# Side-chain replacements in a minibinder against an HTH arsR-type domain-containing protein

The target was an HTH arsR-type domain-containing protein.

Target sequence: MDELTEVAVAVADPVRREILVMLRHAPLTAGEIAARFTISRPAVSRHLRVLRESGLVRDEQVGRHRRYSLVRSRLGELAAWLTQFDERRPDWATRLAALDTEVHRTRRDRGRAEPADTAHHSREDTA

Starting binder sequence: SEEALFRALADALRLFAEKGLDELYRRYLEYAKEAGNPWERQYIAREAYRLLTELPGVDLDRVRAAFERVERAFERAVSGDDQ

In silico complex, binder last:
């Protein structure tokens, strides 16, 4: 499915949410993570696999230990979606869409008839 | 750390001015200043990045490099690694 749905499914589980919070400060091994919980190490490993497959966590082999770290940019997609519902903040989606419309209108007015890439090949600026 | 994020974003936004879009640069910079947290700045950055990559004749490697610095500053701002 889409990336937002994968992240949403991954964070729906309370244990996985706690694991993500633990990882916000530093990478941890599966043993360090498991020490925080009463569930079995195989159960922790299954949660880590789900988080890794959703892109929220990556792992790195360092010697004989595997370290897990948070992929914050993946959370950013969920955070951006949620921010749209905060009525107290500026409506960034509307504001930025207005700027986008302005740029596209300007490009169309100045010569949309030539969409080819032949202009400004090595000198992007006119100066 | 939030200061570092703002500086990285402001630097990246200068690419609009380099393409002759001074008013667009100024308005994006105003929004970056008005943002109240790192997540709003990241949202502004994502939209600026998309728009910059759509400009004819843009140096995609420079745009990518500038916004990778923004992404790293964002991660530090929300992670506590600066502490």

All structures were computed, and every statement about binding is a prediction drawn from a modelled interface, not a measurement.

## Glu23 to Arg and Ser79 to Thr

The first design replaced binder Glu23, in helix 2, with Arg and binder Ser79, in helix 4, with Thr. Glu23 had no consistent partner, and Ser79 only grazed target Arg72. The modelled interface improved, and this design became the parent sequence. Arg23 formed a salt bridge with target Glu102, while Thr79 remained marginal. The new charge pair was the likelier cause, although the replacements were not tested separately.

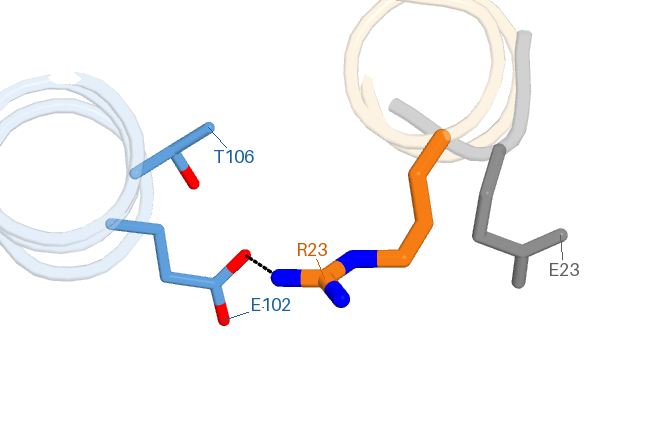
Glu23 to Arg near target Glu102 and Thr106, with the old side chain in gray, the new one in orange and target residues in blue. Only one of the repeated predictions is pictured each time, with dashes for its possible hydrogen bonds; the text goes by what most predictions agree on, which may be fewer bonds.

## Arg46 to Leu and Glu75 to Tyr

Binder Arg46, in helix 3, had formed a salt bridge with target Glu77, and binder Glu75, in helix 4, another with target Arg72. With Leu and Tyr in their respective places, predicted affinity fell sharply, and the parent sequence was kept. The binder could not be placed reliably. Losing two charge pairs was a plausible cause, but the share of each remained unknown.

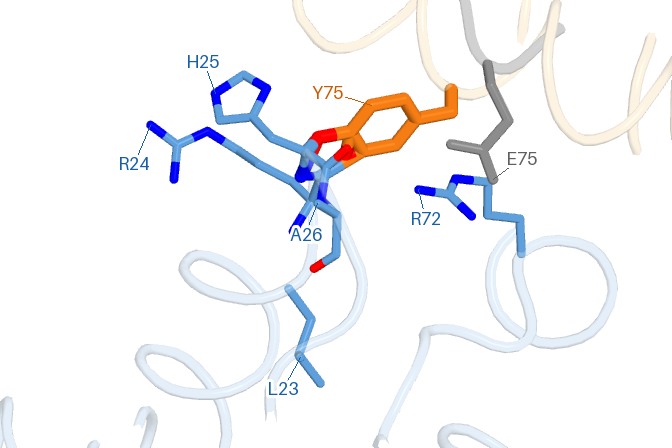
Glu75 to Tyr, shown with target Arg72 and Leu23 through Ala26.

## Tyr31 to Leu and Glu75 to Asp

Leu replaced binder Tyr31, which lay in helix 2 against target Trp92, Arg95, Leu96 and Leu99, and Asp replaced Glu75, the partner of target Arg72. The design was expected to be a much weaker binder and was set aside. No dependable binding mode emerged. Leu may have covered too little of the surface under the aromatic ring, though this design alone could not exclude an effect of the shorter acid.

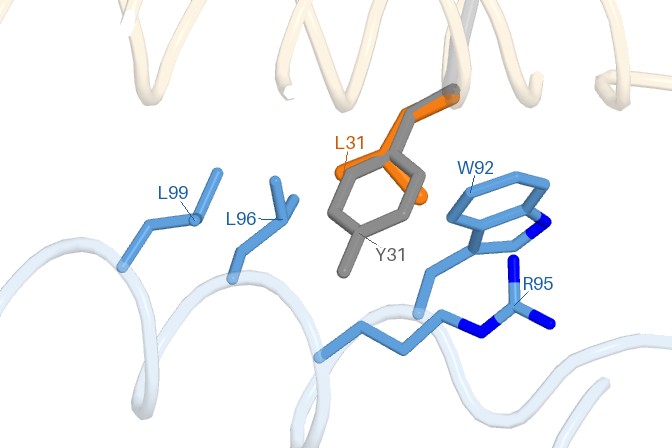
Tyr31 to Leu, overlaid on the parent pose, with target Trp92, Arg95, Leu96 and Leu99.

## Ile44 to Asn

Binder Ile44, which rested on target Trp92 from helix 3, was changed to Asn. This single replacement was predicted to be strongly deleterious and was not retained. The binder's position became uncertain. A polar amide probably suited this hydrophobic site poorly, since burying it costs hydrogen bonds to water.

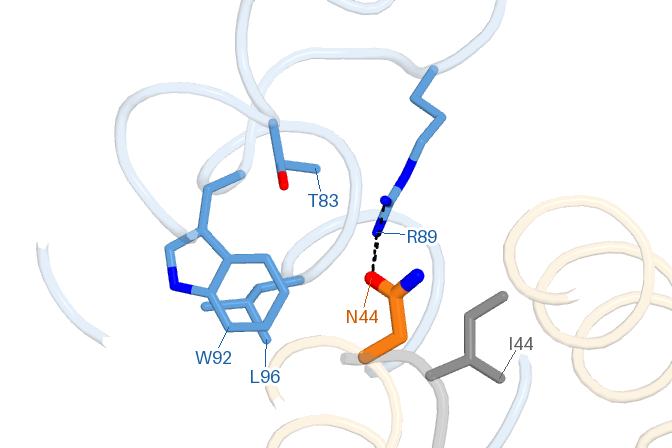
Ile44 to Asn, with target Thr83, Arg89, Trp92 and Leu96.

## Glu54 to Arg and Glu75 to Asp

Arg replaced binder Glu54, a helix 3 residue close to the like-charged target Asp100, and Asp again replaced Glu75 opposite target Arg72. Predicted affinity rose, and both replacements entered the parent sequence. Arg54 formed a salt bridge with target Asp100, and Asp75 preserved the one with Arg72. Turning repulsion into attraction probably explained the gain, although that change was not isolated. The tolerance of Asp75 here also pointed to Leu31 as the main liability in the earlier pairing.

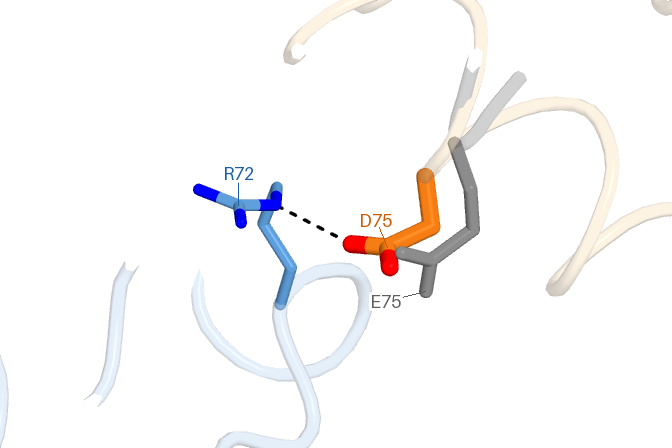
Glu75 to Asp beside target Arg72.

## Trp39 to Tyr

Binder Trp39, in helix 3, had covered target Leu75, Gly76 and Ala79. When it became Tyr, the modelled interface deteriorated, so Trp was kept. Tyr39 reached only Ala79 of the three. The larger indole ring seemed better able to span the shallow surface that Gly and Ala leave on a helix.

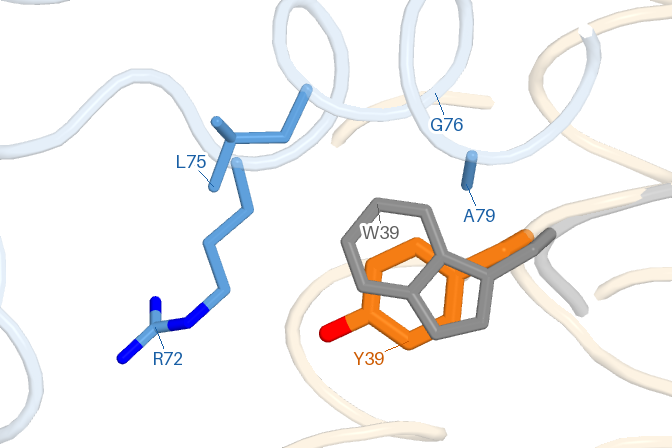
Trp39 to Tyr, with target Arg72, Leu75, Gly76 and Ala79.

## Leu24 to Phe and Tyr43 to Glu

Phe replaced binder Leu24, which touched target Leu99 and Val103 from helix 2, and Glu replaced Tyr43, which met target Ala80, Trp92 and Leu96 from helix 3. A large fall in predicted affinity left the parent sequence unchanged. The model gave no trustworthy complex. A carboxylate among hydrophobic residues was probably costly, but crowding by Phe could also have contributed.

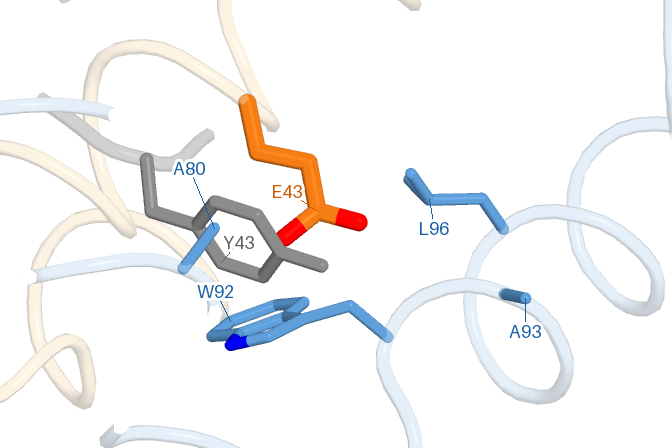
Tyr43 to Glu, with target Ala80, Trp92, Ala93 and Leu96.

## Ala35 to Trp and Gly36 to Glu

In the loop between binder helices 2 and 3, Ala35 became Trp and Gly36 became Glu. Both original residues had brushed target Arg89, and Ala35 also Trp92. The pair was predicted to be highly deleterious and was dropped. No bound arrangement was well defined, and the faint original contacts did not explain the loss. The turn may have needed a small residue or the backbone freedom of glycine.

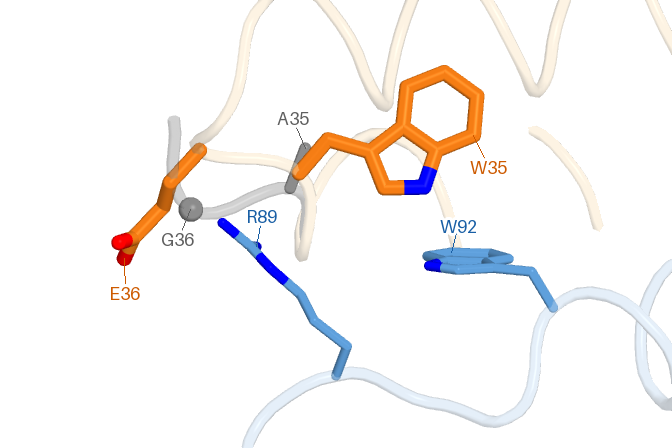
Ala35 to Trp and Gly36 to Glu, with target Arg89 and Trp92.

## Ala35 to Ile and Trp39 to Gln

This design put Ile in place of binder Ala35, at the fringe of target Arg89 and Trp92, and Gln in place of Trp39, which lay over target Leu75, Gly76 and Ala79. The modelled interface deteriorated severely, and neither replacement was kept. New contacts could not be assigned. Removing the indole was a likely cause, consistent with the Tyr39 design, although branched Ile may also have strained the loop.

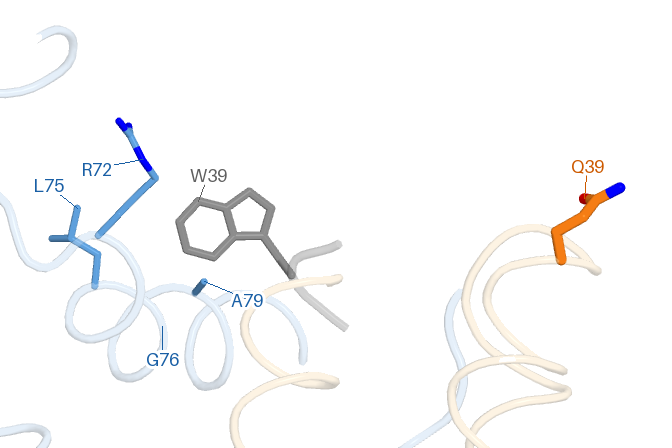
Trp39 to Gln, superimposed on the parent pose, with target Arg72, Leu75, Gly76 and Ala79.

## Gln42 to Leu

Binder Gln42, in helix 3 against target Ser73, was replaced with Leu. The result was expected to be a stronger binder and became the parent sequence. Leu42 touched the same residue, so no new partner accounted for the gain. Leu may have been easier to bury than an amide, or may have steadied the helix.

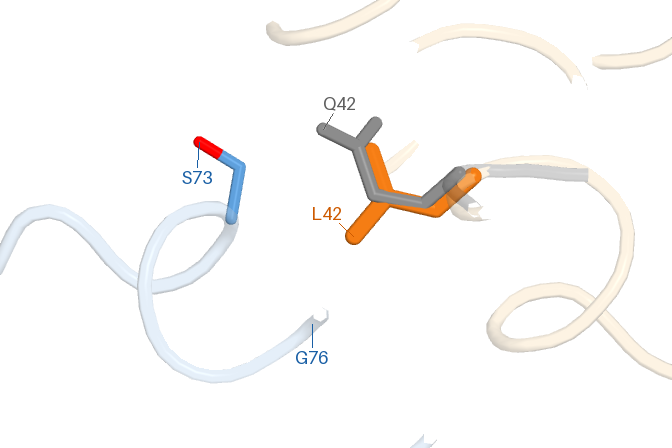
Gln42 to Leu, with target Ser73 and Gly76.

## Tyr43 to His

His replaced binder Tyr43, which in this parent sequence contacted target Ala80, Trp92, Ala93 and Leu96. The replacement was predicted to be beneficial and was carried forward. His43 retained these partners except Ala93, and elsewhere the backbone of binder Gly20 gained a hydrogen bond to target Arg110. The smaller ring may have let the binder settle differently while preserving aromatic packing.

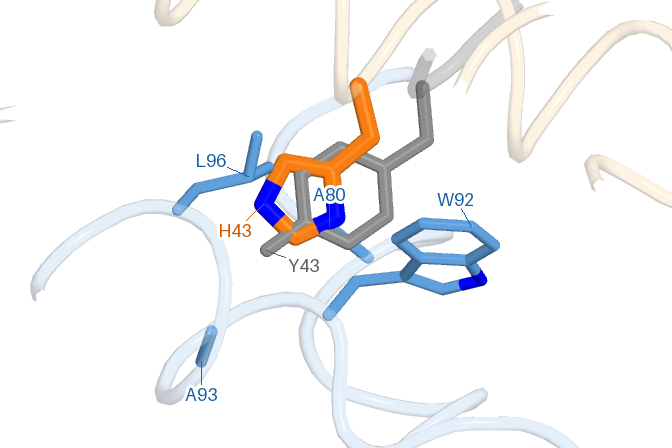
Tyr43 to His among target Ala80, Trp92, Ala93 and Leu96.

## Arg23 to Gln

Binder Arg23 was changed to Gln. By this stage the Arg no longer paired with target Glu102 and only skimmed target Thr106, Arg110 and Asp125. Predicted affinity was essentially unchanged, and the parent sequence stood. Gln23 found no lasting partner, and the hydrogen bond from binder Gly20 to target Arg110 disappeared. Neither that bond nor the charge at position 23 appeared to matter much in this background.

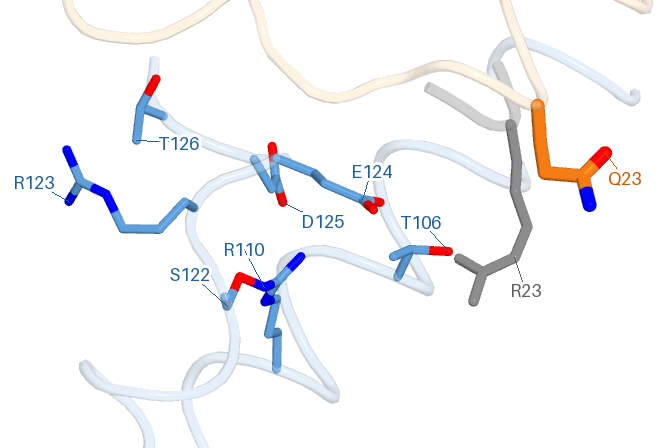
Arg23 to Gln, with target Thr106, Arg110 and Ser122 through Thr126.

## Tyr31 to Glu and Glu34 to Asn

In binder helix 2, Tyr31 became Glu and Glu34 became Asn. Tyr31 had covered target Trp92, Arg95, Leu96 and Leu99, while Glu34 had touched Trp92 and formed a salt bridge with Arg95. Predicted affinity dropped steeply, and the design was discarded. The complex was no longer modelled with confidence, probably because aromatic packing and an adjoining charge pair were removed together.

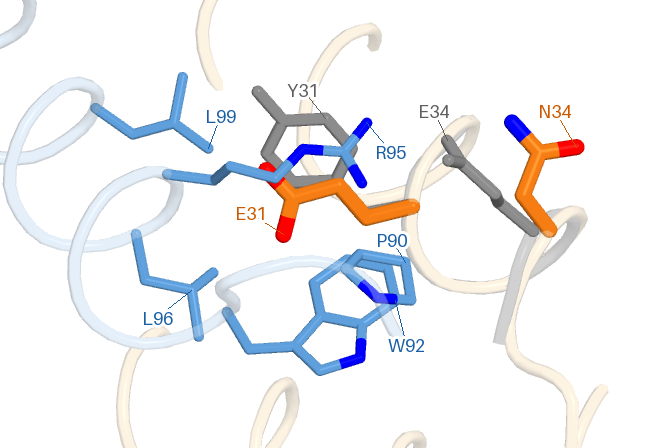
Tyr31 to Glu and Glu34 to Asn, overlaid on the parent pose, with target Trp92, Arg95, Leu96 and Leu99.

## Arg23 to Glu and Glu40 to Ser

Glu replaced binder Arg23, loosely adjacent to target Thr106, Arg110 and Asp125. Ser replaced helix 3 residue Glu40, which formed a salt bridge with target Arg89 and both packed against and hydrogen-bonded to Trp92. The modelled interface deteriorated greatly, so the parent sequence was retained. No reliable placement was found. Ser was probably too short to maintain the contacts of Glu40, though the charge reversal at position 23 may have added to the loss.

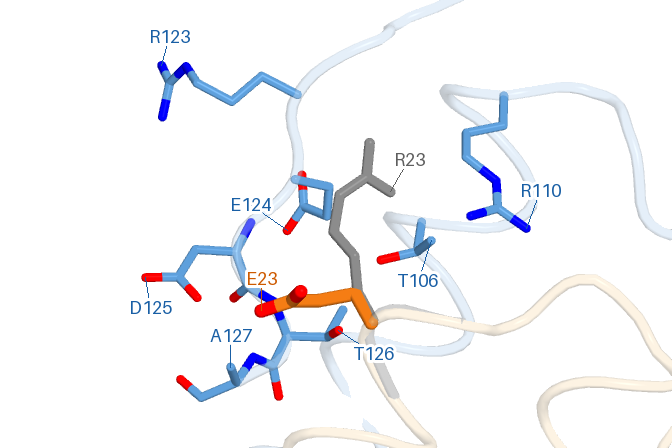
Arg23 to Glu, laid onto the parent pose, with target Thr106, Arg110 and Arg123 through Ala127.

## Arg23 to Gly

Binder Arg23, with its light contacts to target Thr106, Arg110 and Asp125, was next replaced with Gly. This design was expected to be a weaker binder and was not adopted. Gly23 made no persistent contact, binder Gly20 lost its hydrogen bond to target Arg110, and binder Thr79 settled against target Arg72. Because the Gln23 design had lost the same bond without penalty, the low helix propensity of glycine was the more plausible explanation.

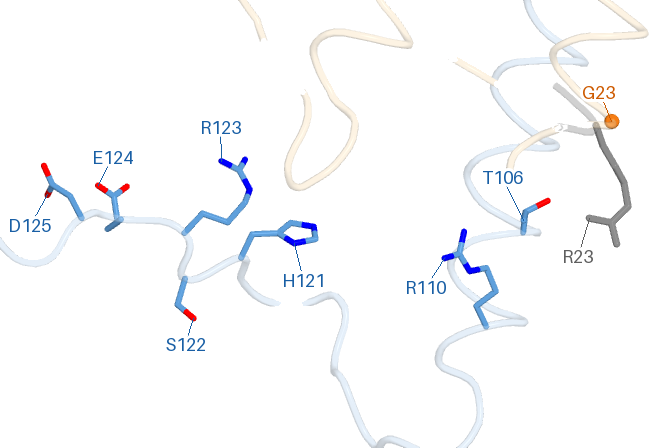
Arg23 to Gly, with target Thr106, Arg110 and His121 through Asp125.

## Leu24 to Ser

Ser replaced binder Leu24, which sat against target Leu99 and Val103. The change was predicted to be roughly neutral, and Leu stayed in the parent sequence. Ser24 made only glancing contact with the same residues, suggesting that packing from this position contributed little.

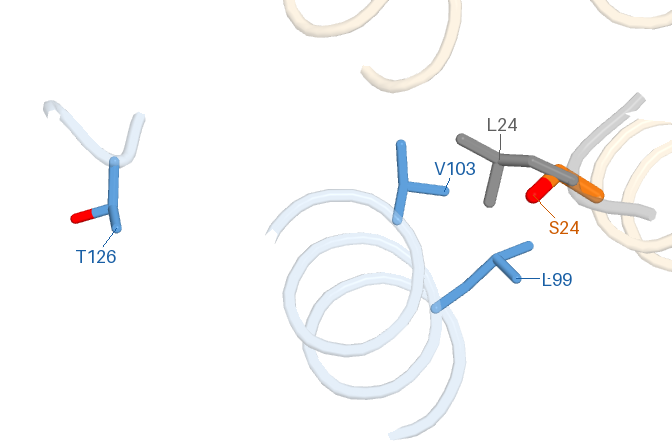
Leu24 to Ser, with target Leu99, Val103 and Thr126.

## Arg27 to Tyr and His43 to Leu

Tyr replaced binder Arg27, a helix 2 residue that lay along target Leu99 and formed a salt bridge with Glu102. Leu replaced His43, which faced target Ala80, Trp92 and Leu96. Together they were predicted to be strongly deleterious, and neither was carried forward. The binding geometry was unresolved. Loss of the charge pair, the flat ring at position 43 or both could have been responsible.

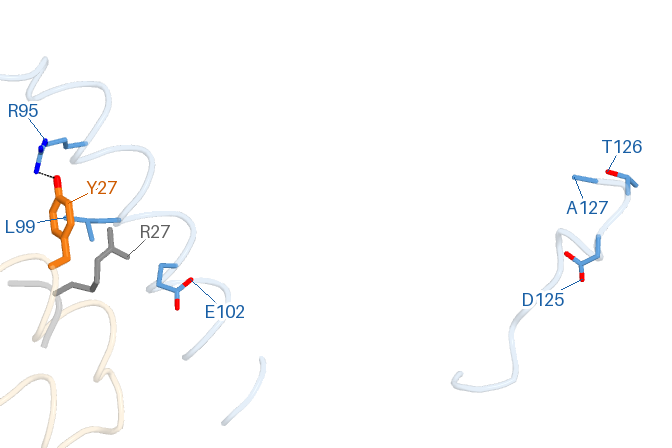
Arg27 to Tyr, with target Arg95, Leu99, Glu102 and Asp125 through Ala127.

## Arg23 to Asn and Asp75 to Trp

Binder Arg23, at the edge of target Thr106, Arg110 and Asp125, became Asn, and binder Asp75, salt-bridged to target Arg72, became Trp. Predicted affinity fell far below that of the parent sequence, which was kept. The model did not settle on a credible complex. As in the Tyr75 design, a bulky aromatic had displaced the acid facing Arg72, a suggestive pattern, although both designs carried a second replacement.

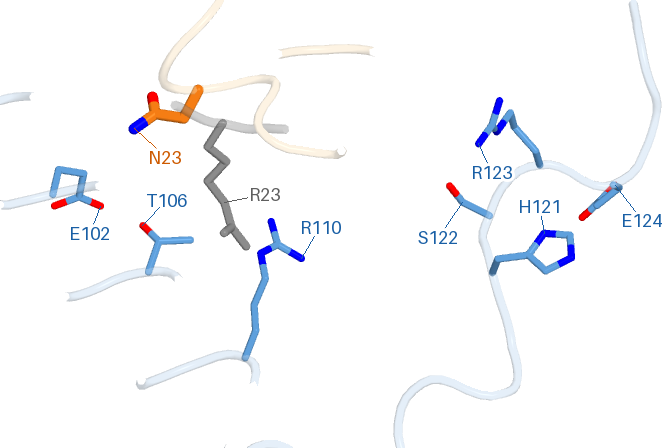
Arg23 to Asn, with target Glu102, Thr106, Arg110 and His121 through Glu124.

## The resulting binder and the target's preferences

The best design overall was the one that introduced Tyr43 to His. It also carried Glu23 to Arg, Gln42 to Leu, Glu54 to Arg, Glu75 to Asp and Ser79 to Thr. Its complex was modelled confidently, and it was expected to be a much stronger binder than the starting design.

Final binder sequence: SEEALFRALADALRLFAEKGLDRLYRRYLEYAKEAGNPWERLHIAREAYRLLTRLPGVDLDRVRAAFERVERAFDRAVTGDDQ

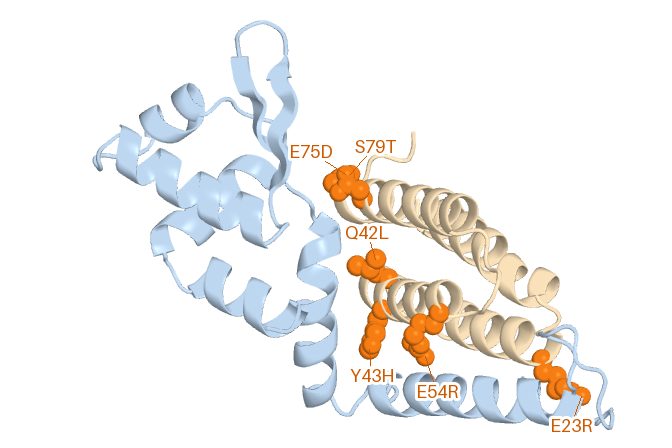
The final complex, with the target in pale blue, the binder in pale orange and side chains that differ from the start as orange spheres.

The predictions favored aromatic and aliphatic cover for target Trp92, Leu96 and Leu99, supplied by binder Tyr28, Tyr31, His43 and Ile44. Single replacements supported Ile over Asn at position 44 and His over Tyr at 43, whereas Tyr28 was never varied. Along target Ser73 through Ala79, they favored the large ring of Trp at binder position 39 and nonpolar Leu at 42.

Around this core, the predictions favored complementary charges: binder acids at 34, 40 and 75 facing target Arg95, Arg89 and Arg72, and binder Arg at 27 and 54 facing target Glu102 and Asp100. Binder Arg46 and Arg50 also paired with target Glu3, and Arg50 with Glu77. Support for these charges came from modelled contacts and double replacements, so their individual weights remained uncertain.

Binder positions 23 and 24 were more permissive, accepting Gln and Ser respectively. The predictions disfavored Gly at 23, a smaller ring at 39 and a polar amide at 44. With less certainty, they also argued against removing the rings at 31 and 43, breaking the surrounding salt bridges, and enlarging the small loop residues at 35 and 36.